# A nanobody against the helical face of an Hpt domain

This site posed a problem of mixed chemistry. Its helices presented leucine, valine and isoleucine among acidic, basic and amide side chains, so a binder had to cover nonpolar surface without leaving the neighbouring polar groups stranded. The target was an Hpt domain-containing protein from the Terrabacteria group, and the binder was a nanobody. Every structure, and every verdict on whether a change helped, hurt or preserved binding, came from computation rather than experiment.

Target sequence: MIVLDELKVVDVSFALDLIGGNDQIYHKVVAVFLENQSHLIEEIEKKLEEDMDEVRILVHTCKGISKNLGSVQLYEVSRLFEDAIIKRNHDLISRYFKQFSSIFSQVLKELKIIQMQNN

Starting nanobody: DVQLVESGGGLVQPGGSLRLSCAYSGSTSNIYAIDWYRQAPGKERELVAGIDWNGSGSADSTNYADSVKGRFTISRDSAKNTVYLQMNSLKPEDTAVYYCNALNFPRYGLDEYWGQGTQVTVSS

Folding the sequences together gives this model.
């Protein structure tokens, strides 16, 4: 039960409304995200100096998933970060990567709580 | 609602120093980051420096544009709800209107707040 009311960046009710209330689908989306995306920050960090087009793709993918996870905050910060990458604005890229990393890390923490409480 | 008020601008000679202040007030419990931007005549607004805090217990985290690294320092006095930009070794190229900006990510969106700006002029 429980700590769902204490979540800061994941709104489970918002996510469920998007997918028609199907709790099983939501928990599948969470499980797949945790399996595939838990190391996204490290991957971006590695590629920031090498392949900005790949970084854009990684961020764009995260943006596309964010609302289905229940995180409008992750969606909005991902959008700002992607826009800075598209413009090749290096100062904003550095700035928004920091903000993206903070929100993303909190999203991972909260999704792990949700996953544990589903078991 | 959040209000941001800049102060501390003025005229200074090359090599001089100024300290800008950004006082934030109103519904500030969700403000965890303040940035300084500047805009010179005929140019786009550009990021100068940013500072993040997480609301309790954590050390502040800072960012600087390449053009100001080593000359400018951003800091925060949480008791006064004020962010400072200490500008040292000022150059004519630093002449601009300086704005503070708060970008806040509440649960359901994005809030953005700007101050009115303060003029910095570096001239002999």
């Amino acid at each position: 039960m429980i700590v769902l009311d204490e979540l800061k960046v994941v709104d489970v009710s918002f996510a469920l409304d998007l997918i028609g209330g199907n709790d099983q689908i939501y928990h599948k989306v969470v499980a797949v995200f945790l399996e595939n995306q838990s190391h996204l920050i490290e991957e971006i960090e590695k590629k920031l100096e090498e392949d900005m087009d790949e970084v854009r793709i990684l961020v764009h993918t995260c943006k596309g998933i964010s609302k289905n996870l229940g995180s409008v905050q992750l969606y909005e910060v991902s959008r700002l970060f992607e826009d800075a990458i598209i413009k090749r604005n290096h100062d904003l890229i550095s700035r928004y990567f920091k903000q993206f990393s903070s929100i993303f890390s909190q999203v991972l923490k909260e999704l792990k709580i949700i996953q544990m409480q589903n078991n | 609602d959040v209000q941001l008020v800049e102060s501390g601008g003025g005229l200074v000679q090359p090599g001089g120093s100024l300290r800008l202040s950004c006082a934030y007030s109103g519904s500030t419990s969700n403000i965890y980051a303040i940035d300084w931007y500047r805009q010179a005549p005929g140019k786009e607004r550009e990021l100068v420096a940013g500072i993040d805090w997480n609301g309790s217990g954590s050390a502040d985290s800072t960012n600087y544009a390449d053009s100001v690294k080593g000359r400018f320092t951003i800091s925060r006095d949480s008791a006064k709800n004020t962010v400072y930009l200490q500008m040292n070794s000022l150059k004519p190229e630093d002449t601009a209107v300086y704005y503070c900006n708060a970008l806040n990510f509440p649960r359901y969106g994005l809030d953005e707040y700007w101050g009115q700006g303060t003029q910095v002029t570096v001239s002999s």

Residues are numbered sequentially along each chain, not by an antibody scheme. Each trial was built on and compared with the reference, the best design up to that point.

## CDR3 and the CDR1 flank

In trial 1, p.Gly109Leu caused a large loss of predicted affinity. The binder's Gly109, in CDR3, had only grazed target Val72 and Glu76, and the leucine variant could not be placed reliably on the target.

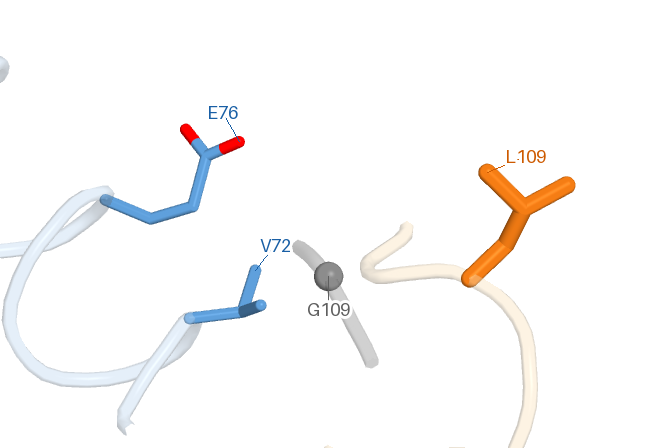
The p.Gly109Leu variant is overlaid on the reference pose, with the old residue in gray, the new one in orange and target Val72 and Glu76 in blue. These views use one predicted model apiece and draw its polar contacts as dashes; some don't hold up in repeat predictions, and the text doesn't count them.

In trial 2, p.Gly109Gln fell far short of the reference in modelled binding. An amide might have suited target Glu76 better than a hydrocarbon, but again no dependable pose emerged.

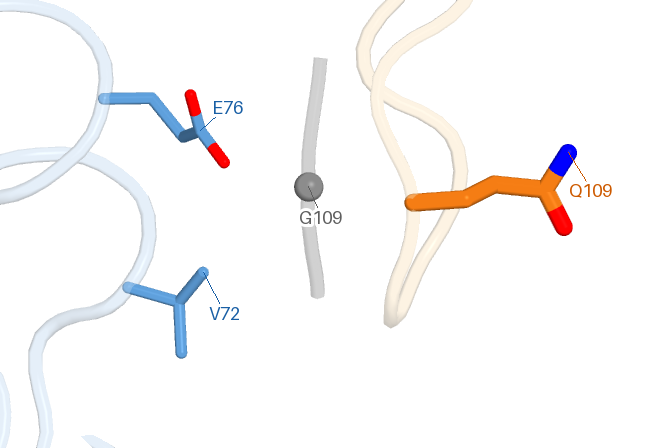
The p.Gly109Gln variant is overlaid on the reference pose beside target Val72 and Glu76.

In trial 3, p.Gly109Tyr came out far behind in predicted affinity, and its placement was also uncertain. Aliphatic, polar and aromatic replacements had fared alike, suggesting that the loop needed glycine's small size or backbone freedom.

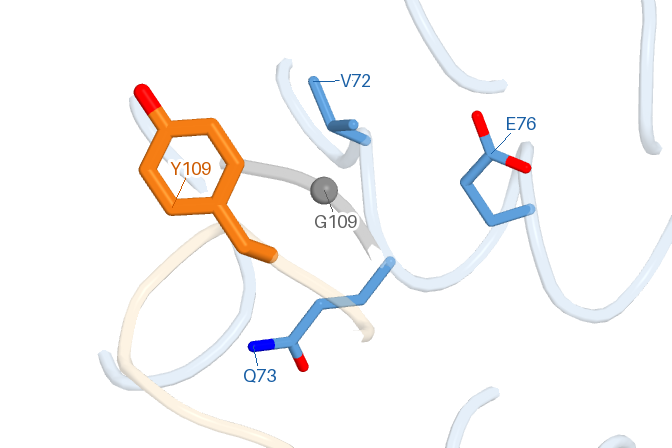
The p.Gly109Tyr change is shown with target Val72, Gln73 and Glu76.

In trial 4, p.Phe105Arg sharply reduced computed affinity. The binder's Phe105 had rested against target Gln73, Glu76, Val77, Leu80 and Ile103, whereas the arginine variant gave no trustworthy complex. Despite the nearby glutamate, a flexible, charged side chain was probably a poor substitute for a ring on this partly nonpolar patch.

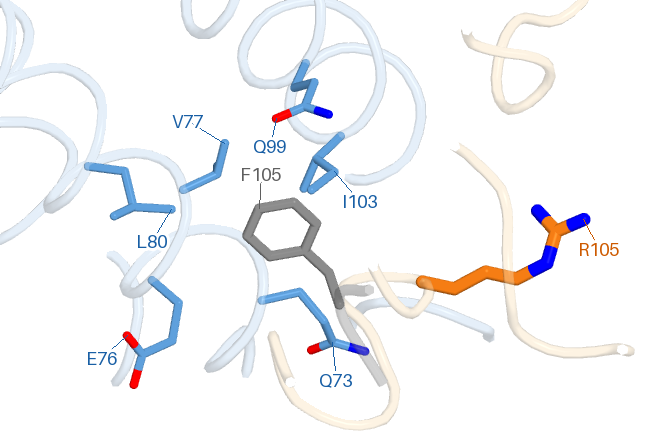
The p.Phe105Arg variant is overlaid on the reference pose among target Gln73, Glu76, Val77, Leu80, Gln99 and Ile103.

In trial 5, p.Ile34Val was strongly unfavorable for predicted binding and left the pose unresolved. The binder's Ile34, in CDR1, had hardly reached target Arg95, so contacts did not explain the loss. The missing methylene may have mattered within the nanobody's own core.

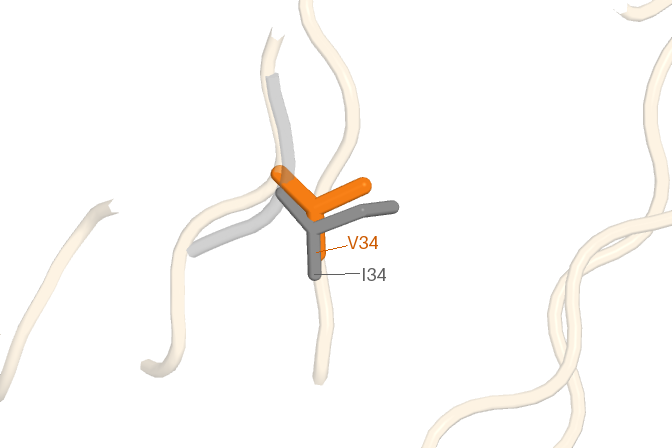
The p.Ile34Val change is shown with no target residue close enough to draw.

In trial 6, after p.Phe105Leu, the binder was expected to hold on far more loosely than the reference. Leucine kept the hydrophobic character, yet no reliable pose replaced the ring's broad contact. The size and flat shape of phenylalanine appeared to matter too.

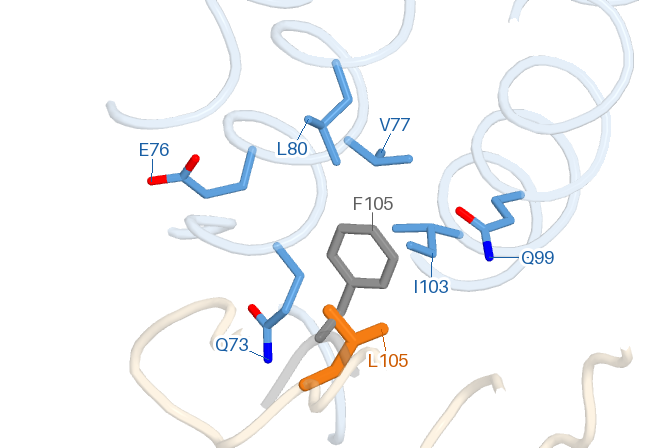
The p.Phe105Leu change is shown with target Gln73, Glu76, Val77, Leu80, Gln99 and Ile103.

In trial 7, p.Pro106Thr brought a large gain in predicted affinity. The binder's Pro106 had brushed target Gln73, and threonine brushed both Gln73 and Val72, too small a difference to explain the result. Replacing proline frees a backbone torsion and restores an amide hydrogen, which may have let CDR3 settle better. This variant became the reference.

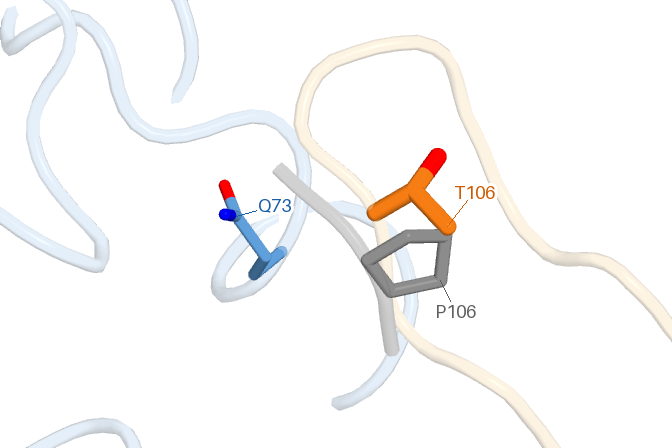
The p.Pro106Thr change is shown beside target Gln73.

## Around target Arg95 and Gln99

In trial 8, p.Gly50Leu performed far below the reference in modelled binding. The binder's Gly50, in CDR2, had made only glancing contact with target Arg95, and the variant had no credible pose. Leucine may have intruded where that arginine met the binder's Asp35 and Asp52.

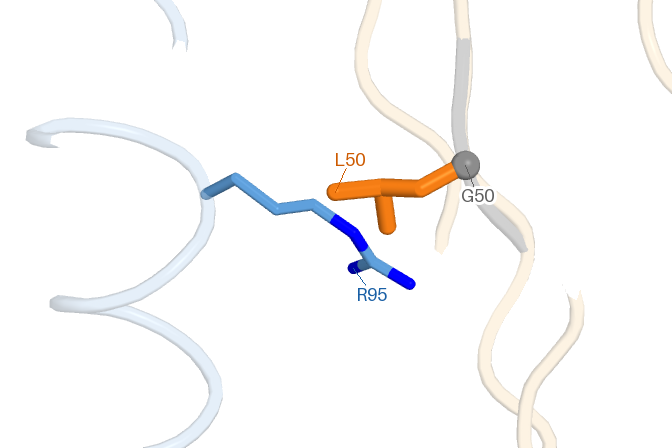
The p.Gly50Leu variant is overlaid on the reference pose beside target Arg95.

In trial 9, p.Asp35Asn came out far behind in computed affinity. The binder's Asp35, in CDR1, had formed a salt bridge with target Arg95, and the asparagine variant could not be positioned with confidence. Since asparagine is nearly the same size and shape, the lost negative charge was the likely cause.

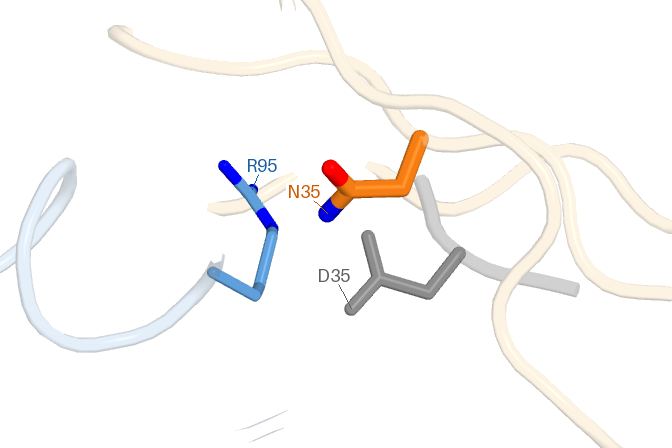
The p.Asp35Asn change is shown with target Arg95.

In trial 10, p.Ala33Ser improved predicted affinity. The binder's Ala33, in CDR1, had lain at the edge of contact with target Arg95 and Gln99, and serine made a hydrogen bond to Gln99. The binder's Asp52 also gained a hydrogen bond to Gln99, and its Tyr32 settled against Gln99 and Ile103, while its Asn63 lost a hydrogen bond to target Lys98. A small hydroxyl group plausibly gave the glutamine amide a partner without crowding it. The new reference carried p.Ala33Ser/p.Pro106Thr.

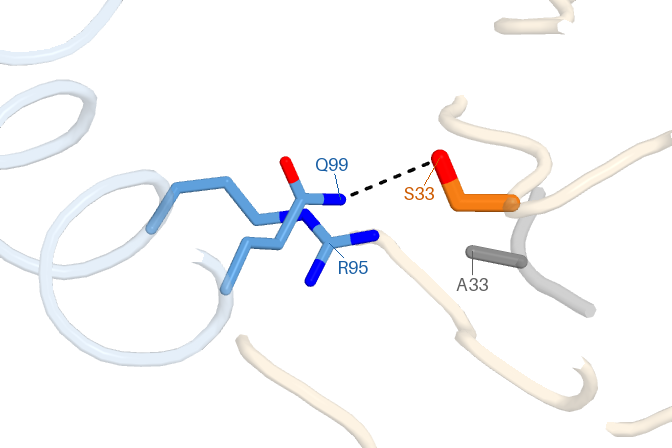
The p.Ala33Ser change is shown with target Arg95 and Gln99.

In trial 11, p.Asp35Asn, now on this reference, was strongly unfavorable for modelled binding. Again the salt bridge to target Arg95 was removed and no convincing pose remained. The added hydrogen bonds to Gln99 evidently could not stand in for the charge pair.

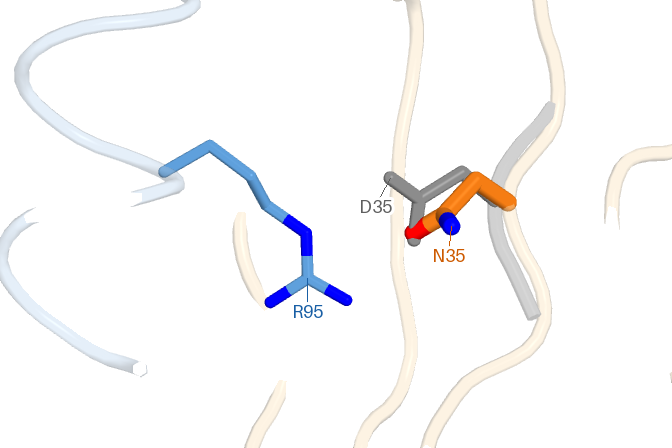
The p.Asp35Asn variant is overlaid on the reference pose beside target Arg95.

In trial 12, after p.Gly50Thr, the binder was predicted to hold on more loosely than the reference. Threonine pressed against target Arg95, which glycine had scarcely met, and the surroundings rearranged. The binder's Ser33 switched its hydrogen bond from Gln99 to Arg95, and its Tyr32 left Gln99 and Ile103. Its Asp52 gained a salt bridge to target Lys98 and its Phe105 reached Gln99, but these additions apparently did not compensate.

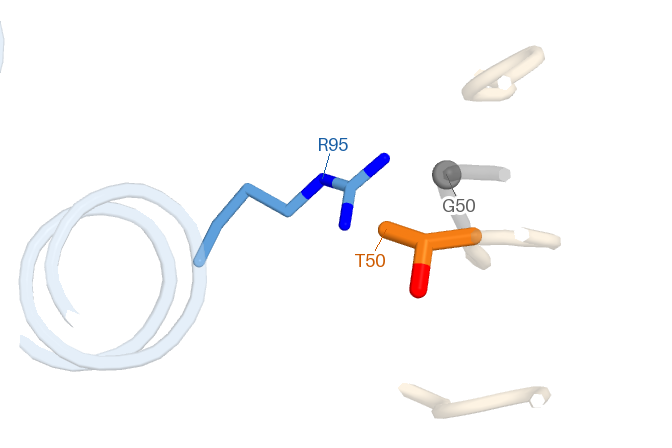
The p.Gly50Thr change is shown with target Arg95.

In trial 13, p.Tyr32Ile left predicted affinity about where it was. The binder's Tyr32 had lain against target Gln99 and Ile103, while isoleucine kept no consistent contact. That CDR1 packing therefore seemed dispensable, and its loss alone was unlikely to explain the previous trial. The reference kept tyrosine.

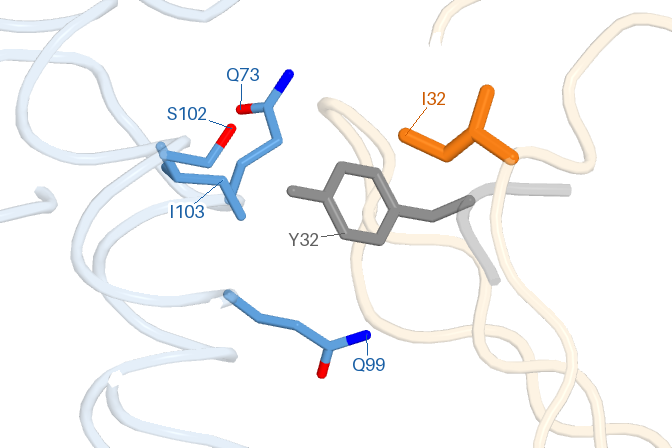
The p.Tyr32Ile change is shown with target Gln73, Gln99, Ser102 and Ile103.

In trial 14, p.Gly50Ser badly underperformed the reference in computed binding. Serine also leaned on target Arg95. The binder's Asp52 lost its hydrogen bond to Gln99 and its Tyr32 lost its packing, although its Asn63 gained a hydrogen bond to target Ser94 and its Phe105 reached Gln99. Both serine and threonine had cost a hydrogen bond to Gln99, but the contacts did not show why the smaller residue fared worse. Any side chain here may have disturbed the arrangement around Arg95.

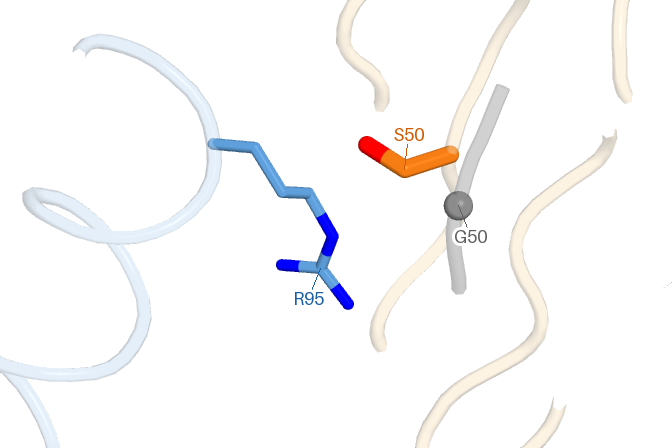
The p.Gly50Ser change is shown with target Arg95.

## CDR3 along target Glu76 and Leu80

In trial 15, p.Leu110Ala came out about even in predicted affinity. The binder's Leu110 had covered target Glu76 and Leu80, whereas alanine reached only Glu76. The binder's Leu103 picked up contact with Leu80, perhaps making up the difference, and its Asn63 traded a hydrogen bond to target Arg95 for one to Ser94. The reference kept leucine.

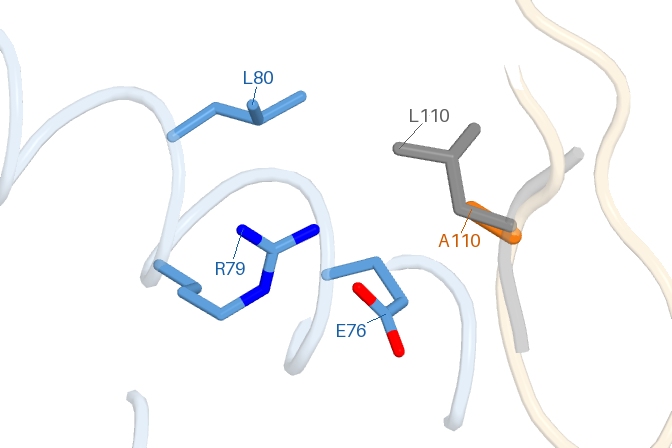
The p.Leu110Ala change is shown with target Glu76, Arg79 and Leu80.

In trial 16, p.Phe105Gln greatly reduced modelled affinity. In this reference the binder's ring spanned target Gln73, Glu76 and Ile103, and glutamine retained only Gln73. The binder's Leu110 moved from target Leu80 to Val77, its Leu103 took up Leu80, and its Asp66 lost a hydrogen bond to target His90. As with arginine and leucine, the replacement probably could not reproduce the ring's broad nonpolar face.

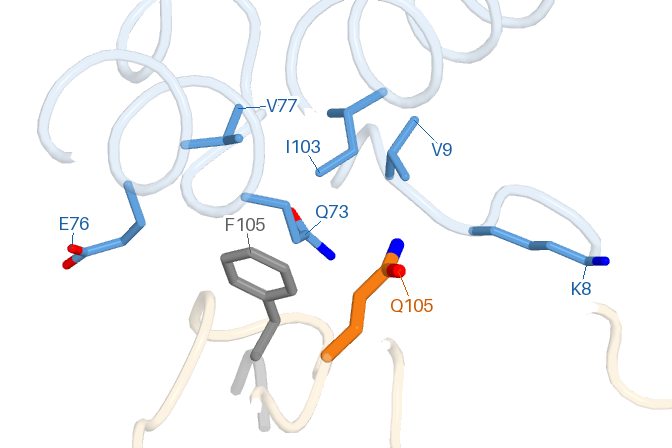
The p.Phe105Gln change is shown with target Lys8, Val9, Gln73, Glu76, Val77 and Ile103.

## What the target asked of a binder

The best design was p.Ala33Ser/p.Pro106Thr, with a confidently modelled interface and predicted binding far better than that of the starting nanobody.

Final nanobody: DVQLVESGGGLVQPGGSLRLSCAYSGSTSNIYSIDWYRQAPGKERELVAGIDWNGSGSADSTNYADSVKGRFTISRDSAKNTVYLQMNSLKPEDTAVYYCNALNFTRYGLDEYWGQGTQVTVSS

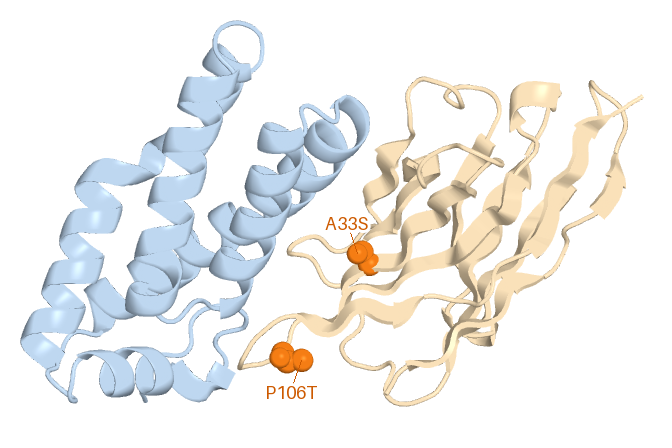
The final complex is shown with the target in pale blue, the binder in pale orange and the side chains from p.Ala33Ser/p.Pro106Thr as orange spheres.

The predictions favored an acidic, uncrowded setting for target Arg95. The binder's Asp35 and Asp52 both formed salt bridges with it, though only Asp35 was tested, and glycine was preferred at binder position 50. Next door, a small hydroxyl side chain at binder position 33 suited target Gln99.

In CDR3, they favored the aromatic Phe105 against target Gln73, Glu76 and Ile103, followed by threonine rather than proline at 106, with glycine at 109. The binder's Tyr32 and Leu110 each tolerated the one replacement tried.

Other contacts in the final model went untested. The binder's framework residues Tyr37 and Leu47 covered target Leu92, and its Ser61 and Thr62 hydrogen-bonded to target Lys98. In CDR3, Arg107 paired with target Asp11 and Tyr108 rested on target Phe14.

On the binder, the predictions argued against neutralizing Asp35, shortening Ile34, giving up the ring at 105, or adding side chains at 50 and 109, even where the original residue hardly met the target.